Shaping a minibinder to a bacterial metallopeptidase

A tyrosine on a long loop is the most distinctive residue of this site on a bacterial metallopeptidase family protein. A leucine follows on the same loop, and the edge of a beta strand lies nearby. All structures and binding outcomes here come from computation, and none has been measured.

Target sequence: MTRERFTKLVEEALREIPRRFRDEMKNVAVIVEDEPPAHILAEMEIEPPDSLFGLYQGTPLPERSWGYGNTLPDRISIYQGPIEDACEDDEEIRDCVAETVIHEFGHYFGMDEDQIEEIEEKYWRGESLDEI

Starting binder: MTFIFLNPNHADGGIERFKERNAALVEEYPEVMTDEFWAKLRDIYREVFDSVLAEHPDATYEEFEEIWNARFNARFEALFEKGLAELAAQ

Folding the sequences together gives this model.
């Protein structure tokens, strides 16, 4: 699908995140890119045909000597290529995007995998996430 | 890359992060690092962020990050040097 249509799906998934958590997203950006960087896949020991659908990255203290430190927000990246490659149609892409956004959002708030899985299950049951 | 979400006040968070990561510098130069200085730097943060995105619409995030940091640091240094010169002229 087009980047514009994919972006709309990510925006829709973000609206499912409870306002309480969205109001705490003061120092994070959500972005869409085509593919994860090759060096990230290598560092995580992810080899083709495997890839990443999303990634939360805190803004590191100066791992690269950027003088005064990096002051950009933390980021949640959603990778369009891998998601589309794993899905057969637009409805599967929509579901995969929603799950990916929820998953990385959980990482941003320091949730462990069990907490994230519980939230994902509530979402798939059609339950409101407003109470978590 | 495409930004889906960015807090409209992200520059406030950026300036607070700058103060944290450069605390020794901030403590050393309180007469330069006034409320006016921080307001100007916050405007610069936002200005550079927007201009790099507009100039590089097809950049990856890592490309954007490199360009943004280089420009922001240069703009900070210019503002800081101006503040030092004004203080020395008193």
């Amino acid at each position: 699908m087009t980047r514009e249509r994919f972006t709309k799906l990510v925006e829709e998934a973000l609206r499912e995140i409870p306002r309480r958590f969205r109001d705490e997203m003061k120092n994070v950006a959500v972005i869409v890119e085509d593919e994860p960087p090759a060096h990230i896949l290598a560092e995580m020991e992810i080899e083709p045909p495997d890839s990443l659908f999303g990634l939360y990255q805190g803004t590191p203290l100066p791992e690269r000597s950027w003088g005064y430190g990096n002051t950009l927000p933390d980021r949640i990246s959603i990778y369009q290529g891998p998601i589309e490659d794993a899905c057969e149609d637009d409805e599967e892409i929509r579901d995969c995007v929603a799950e990916t956004v929820i998953h990385e959002f959980g990482h941003y708030f320091g949730m462990d995998e069990d907490q994230i899985e519980e939230i994902e299950e509530k979402y798939w049951r059609g339950e409101s996430l407003d109470e978590i | 890359m495409t930004f889906i979400f960015l807090n409209p006040n992200h520059a406030d968070g950026g300036i607070e992060r700058f103060k944290e990561r450069n605390a020794a510098l901030v403590e050393e130069y309180p007469e330069v690092m006034t409320d006016e200085f921080w307001a100007k730097l916050r405007d610069i943060y936002r200005e550079v962020f927007d201009s790099v995105l507009a100039e590089h619409p097809d950049a990856t995030y890592e490309e954007f990050e490199e360009i943004w940091n280089a420009r922001f640091n240069a703009r900070f240094e210019a503002l800081f040097e101006k503040g030092l010169a004004e203080l020395a002229a008193q």

The 90-residue binder pairs its strand with target V30 and V32, while its three helices surround target Y68, T71 and L72. Each design mutates the current lead, initially the starting binder, and is compared with it.

Design 1. Binder F18 in helix 1 rests against target Y68 and T71. Binder E65 in helix 3 touches target W66 and L72, hydrogen bonds to N70 and forms a salt bridge with R75. What do F18I and E65F do together?

Result: The predicted loss is large, and no reliable pose emerges. Losing an aromatic contact or a charge pair could explain it, but the two cannot be separated.

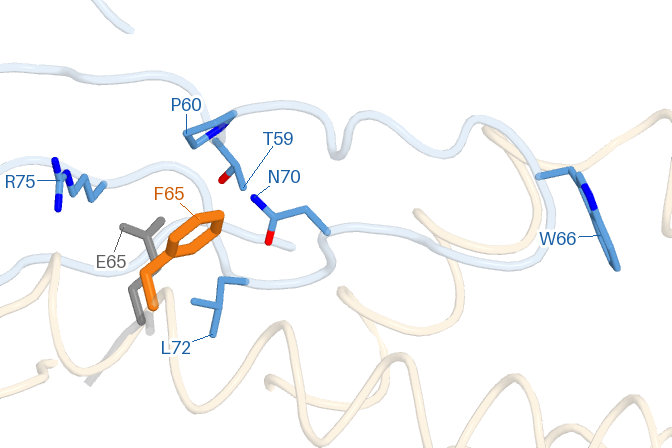
E65F near target N70, L72 and R75, with the old side chain gray, the new one orange and target residues blue. Here and below, any dashes link polar atoms that lie close in one sampled model; only those that persist from model to model count as bonds in the text.

Design 2. Binder G13 in helix 1 only grazes target N27. How does G13L fare?

Result: The modelled interaction gets stronger, and this becomes the current lead. Leucine lies against target K26 and N27, probably covering surface that glycine leaves bare. It also generally suits a helix better.

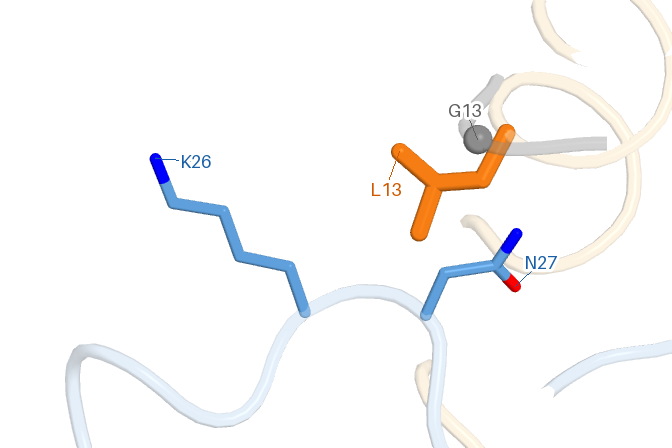
G13L beside target K26 and N27.

Design 3. Binder N69 in helix 3 leans on target W66. What follows from N69T?

Result: Predicted binding is about unchanged, so the lead stays. Threonine makes no lasting contact, and binder E65 also leaves target W66, suggesting that this tryptophan contributes little.

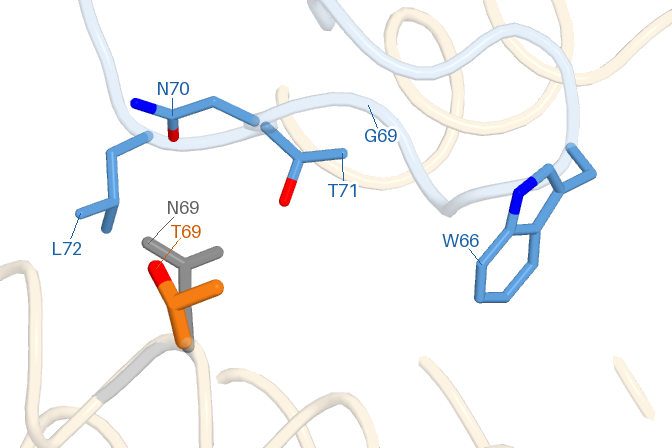
N69T with target W66 and G69 to L72.

Design 4. Binder M1, just before the strand, touches target E33. What is the effect of M1N?

Result: The mutation is predicted to diminish binding and is dropped. Asparagine still touches target E33, so the contacts offer no clear explanation.

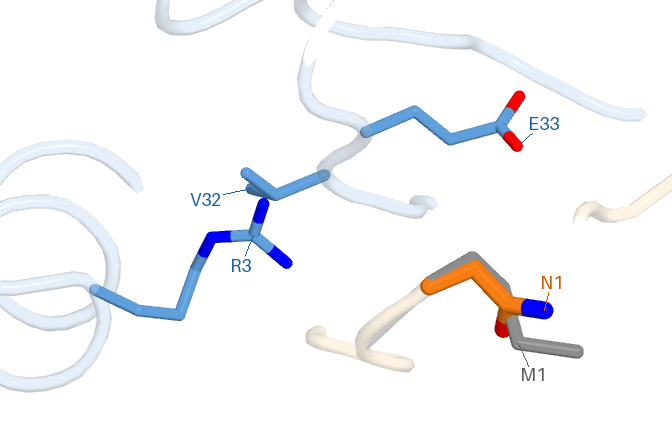
M1N near target R3, V32 and E33.

Design 5. Binder N22 in helix 1 sits against target Y68 and hydrogen bonds to its backbone. What happens with N22Y?

Result: Computed binding stays roughly level, and the lead stands. Tyrosine keeps those contacts and reaches target P62, but binder E77 loses its hydrogen bond and packing with target Y68. The changes may cancel.

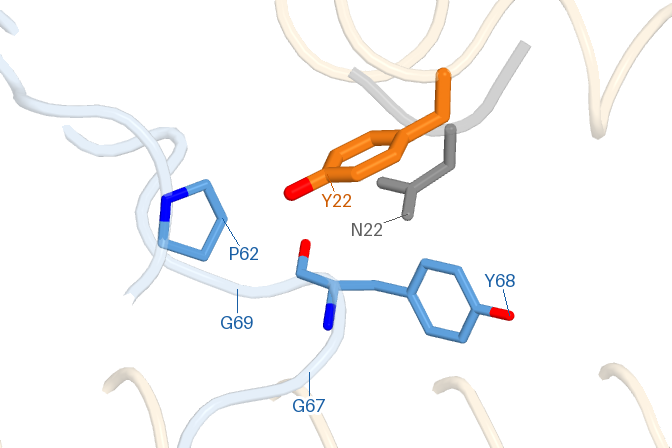
N22Y with target P62, Y68 and G69.

Design 6. Binder Y61 in helix 3 lies against target I31 and R75, with a backbone hydrogen bond to E33. How does Y61Q compare?

Result: The modelled interaction gets much weaker, and the lead is kept. Glutamine touches target I31 and hydrogen bonds to E33 and S77, but leaves R75, while binder I4 loses target I31 and V32. A broad ring probably supports this strand pairing better than added hydrogen bonds do.

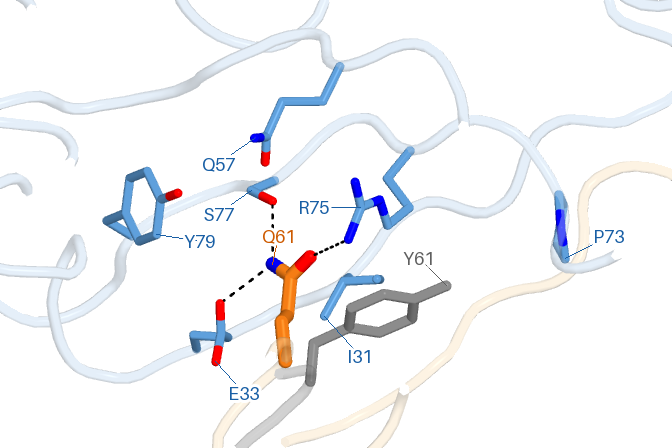
Y61Q among target I31, E33, R75 and S77.

Design 7. Binder N22 and L25, both in helix 1, touch target Y68. What comes of combining N22Y with L25I?

Result: There is little predicted change, and neither is adopted. Tyrosine now meets target P62 and G69, bonding to the G69 backbone, while isoleucine has no steady partner. Binder N73 and E77 also lose contacts with target Y68, so this edge seems to tolerate rearrangement.

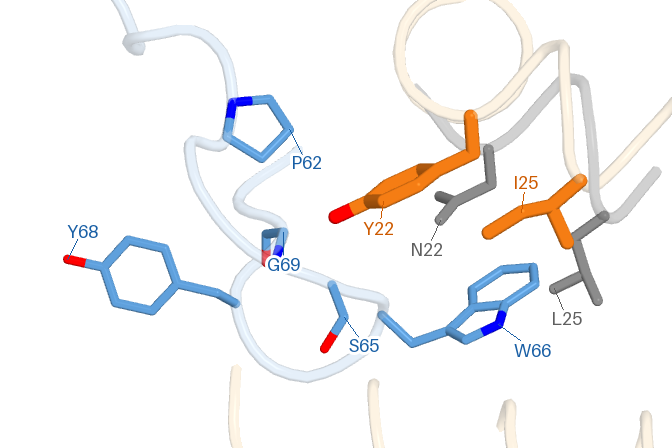
N22Y and L25I near target P62, Y68 and G69.

Design 8. Binder R17 in helix 1 touches target T71, bonds to the L72 backbone and forms a salt bridge with D74. Binder F72 in helix 3 brushes target T71. What do R17E and F72E bring?

Result: The pair is computed to be strongly unfavorable and is discarded. Binder E17 bonds to target T71 and binder E72 to the target N70 backbone, but the salt bridge is gone. Like charges near target D74 may repel, and replacing phenylalanine may disturb the binder's core.

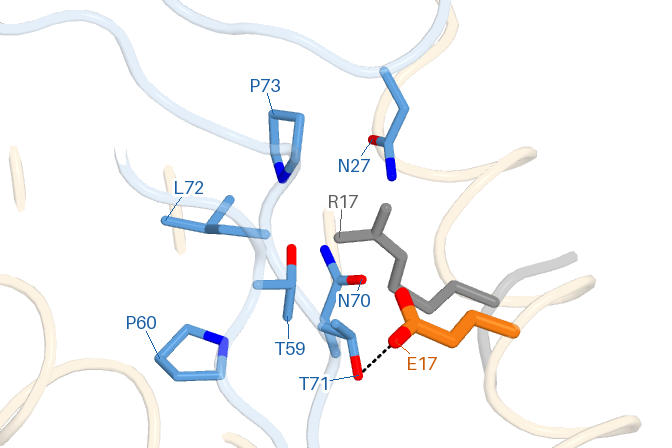
R17E with target T59, T71 and L72.

Design 9. Binder R21 in helix 1 touches target T59 and bonds to the N70 backbone, while binder E65 pairs with target R75 and bonds to N70. What about R21I with E65Y?

Result: A predicted loss leaves the lead in place. Isoleucine reaches only target G69, and tyrosine lies on target N70 and L72. Both give up polar bonds, and either could be responsible.

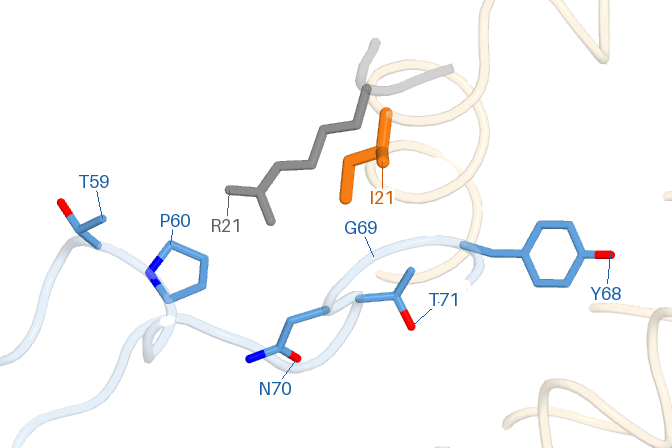
R21I near target T59, G69 and N70.

Design 10. Binder R21 meets target T59 and N70. Binder N73 in helix 3 touches target Y68 and bonds to the W66 backbone. How do R21Y and N73D perform?

Result: Together they are predicted to boost binding, and both join G13L in the current lead. Tyrosine spreads across target L61, G69 and T71, while aspartate stays against target Y68 without the backbone bond. Broader packing plausibly helps, though neither mutation is isolated.

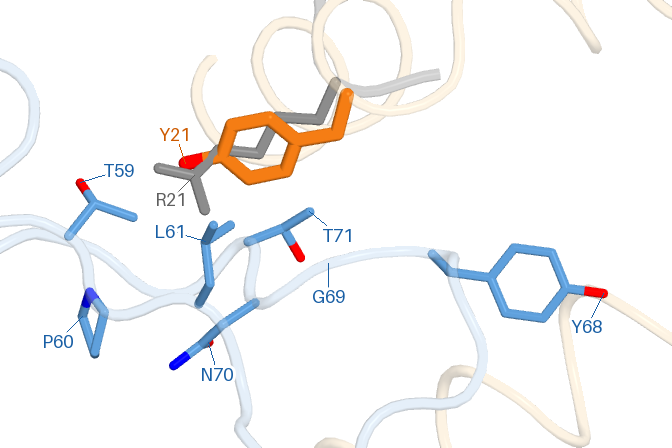
R21Y with target L61, G69 and T71.

Design 11. In helix 3, binder F64 contacts target L72, and binder N69 skims target G69 to L72. What happens with F64W and N69W?

Result: Modelled binding gets far weaker, so neither is kept. Binder W64 retains target L72, and binder W69 reaches target R64, Y68, T71 and L72. However, binder R17 and Y21 both lose target T71, suggesting that the added bulk displaces existing contacts.

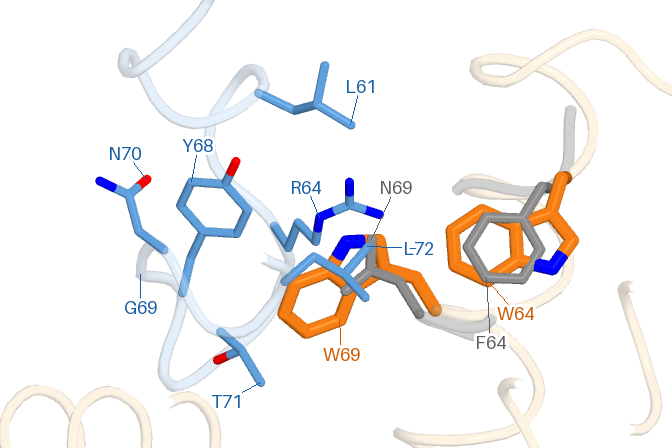
N69W and F64W near target R64, Y68, T71 and L72.

Design 12. Binder Y21 covers target L61, G69 and T71, and binder Y61 lies on target I31 and R75. What is the effect of Y21I with Y61L?

Result: This brings a large predicted loss and is set aside. Isoleucine keeps only target G69. Leucine holds target R75 and the backbone bond to E33 but loses I31, and the strand contacts shift much as with Y61Q. Smaller aliphatic groups apparently cannot cover the same surfaces.

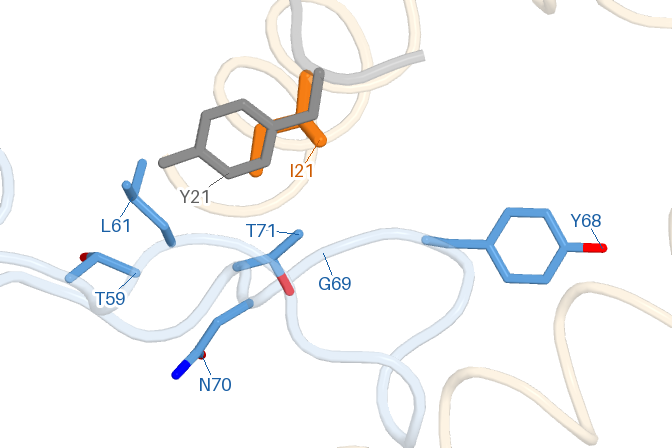
Y21I near target L61, G69 and T71.

Design 13. Binder T2 in the strand bonds to target R3 and pairs with the V32 backbone, and binder Y61 contacts target I31 and R75. How do T2W and Y61K fare?

Result: They are computed to be highly unfavorable, with no trustworthy pose, and the lead stays. Lysine removes the ring and may repel target R75, though tryptophan could also disrupt the strand.

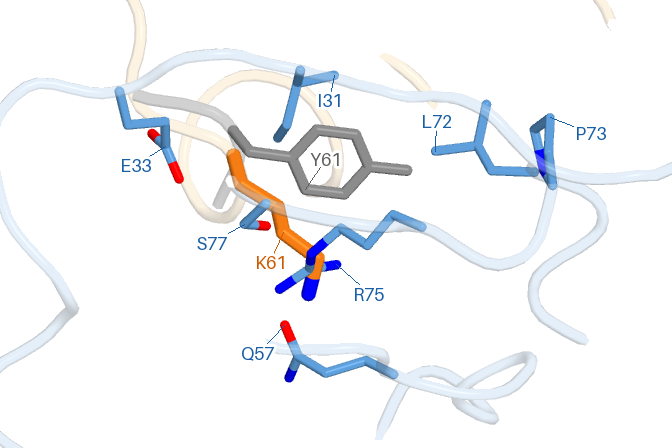
Y61K laid onto the earlier design's pose, near target I31, E33 and R75.

Design 14. Binder M1 touches target E33, while binder H56, in a loop, has no steady partner. What follows from M1G and H56Y?

Result: The modelled interaction gets weaker, and both are dropped. Glycine hardly reaches the target, tyrosine finds no lasting contact, and binder I4 loses target I31. Given M1N, losing methionine is the likelier cause.

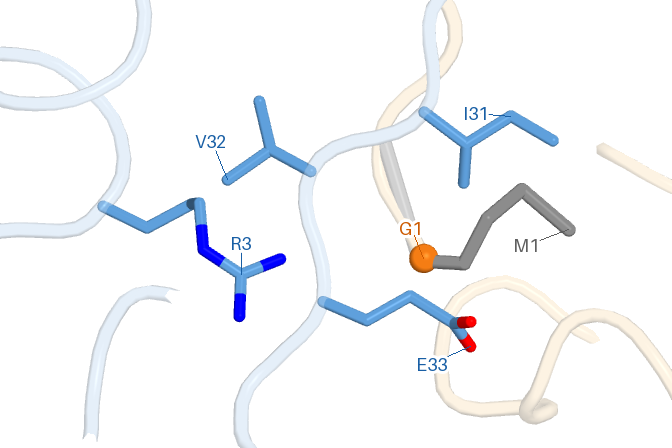
M1G near target R3, I31, V32 and E33.

Design 15. Binder L6, just after the strand, grazes target A29 and P73, and binder N69 skims target G69 to L72. What do L6Y and N69T do?

Result: They are predicted to diminish binding and are not adopted. Tyrosine settles on target A29, and threonine has no steady contact. N69T makes little difference in an earlier lead, which tentatively implicates L6Y, but the contacts do not show why.

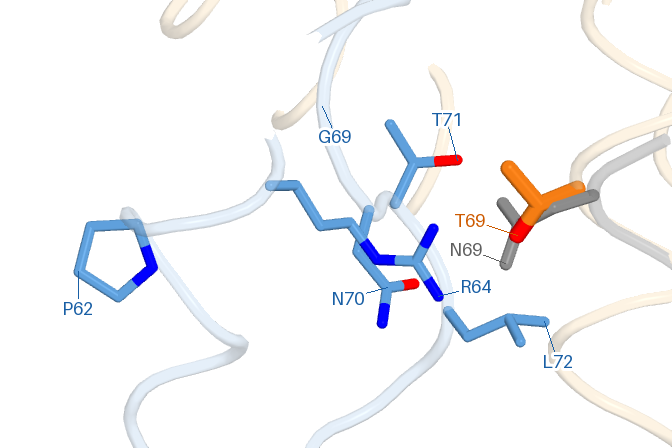
N69T near target G69, N70, T71 and L72.

Design 16. Binder M1 meets target E33, while binder E66 in helix 3 makes no regular target contact. How does M1L with E66D compare?

Result: The outcome is a predicted loss, so the lead holds. Leucine touches target I31 and E33, and aspartate still has no partner. Binder F3 loses target A29, and binder I4 loses target I31 and V32. Methionine may suit the strand pairing better, or aspartate may weaken the helix.

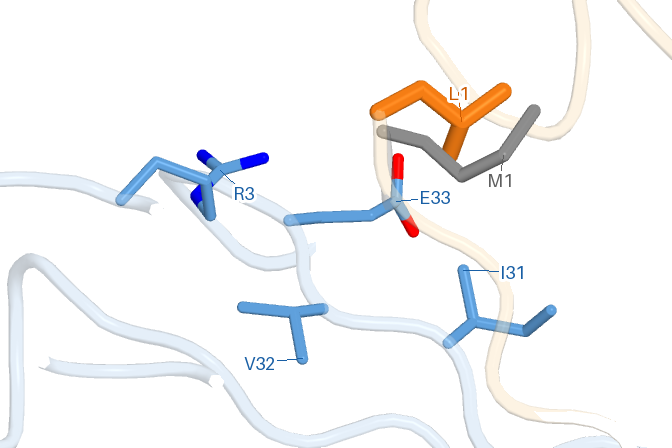
M1L beside target I31, V32 and E33.

Design 17. Binder G14 in helix 1 lies just within reach of target T71. What does G14E do?

Result: It is computed to be unfavorable and is left out. Glutamate bonds to target N27 and touches T71, L72 and P73, but binder R17 loses target N27, T71 and its bond to the L72 backbone. Glycine probably leaves room that the arginine needs.

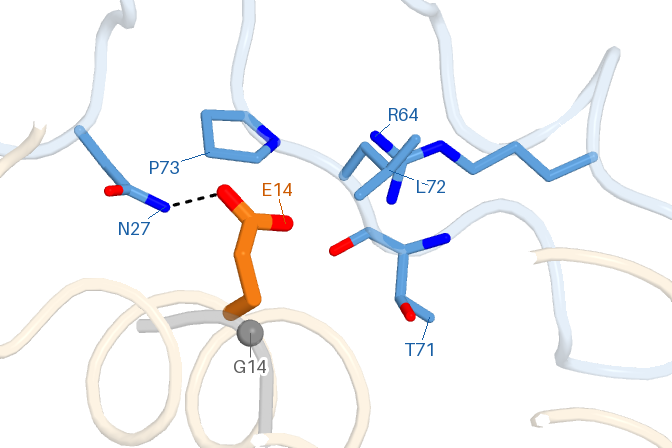
G14E among target N27, T71, L72 and P73.

The best design is Design 10, carrying G13L, R21Y and N73D. Its modelled interaction is much stronger than that of the starting binder, and its interface is predicted with confidence.

Final binder: MTFIFLNPNHADLGIERFKEYNAALVEEYPEVMTDEFWAKLRDIYREVFDSVLAEHPDATYEEFEEIWNARFDARFEALFEKGLAELAAQ

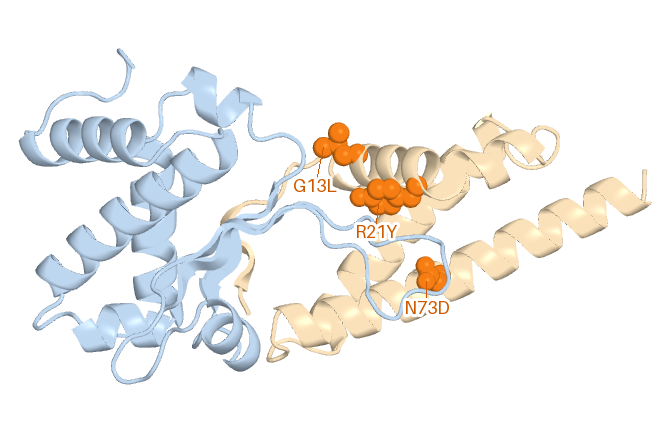
The final complex, with the target pale blue, the binder pale orange and side chains that differ from the start as orange spheres.

Along the target's strand, the predictions favor backbone pairing from binder T2, I4 and F5, with methionine retained at binder position 1 and tyrosine at 61 against target I31 and R75. They favor leucine at binder position 13 against target K26 and N27, and tyrosine at 21, so far paired with D73, across target L61, G69 and T71.

On the long loop, the favored design sets binder F18 and F76 against target Y68, and binder F49, F64 and W68 around target L72. It keeps the salt bridges from binder R17 to target D74 and from binder E65 to target R75, although neither is tested alone. The predictions argue against removing those charges, replacing the ring at binder position 61, putting glutamate at 14, or adding tryptophans at 64 and 69 together. New contacts seem most useful when they leave the existing ones intact.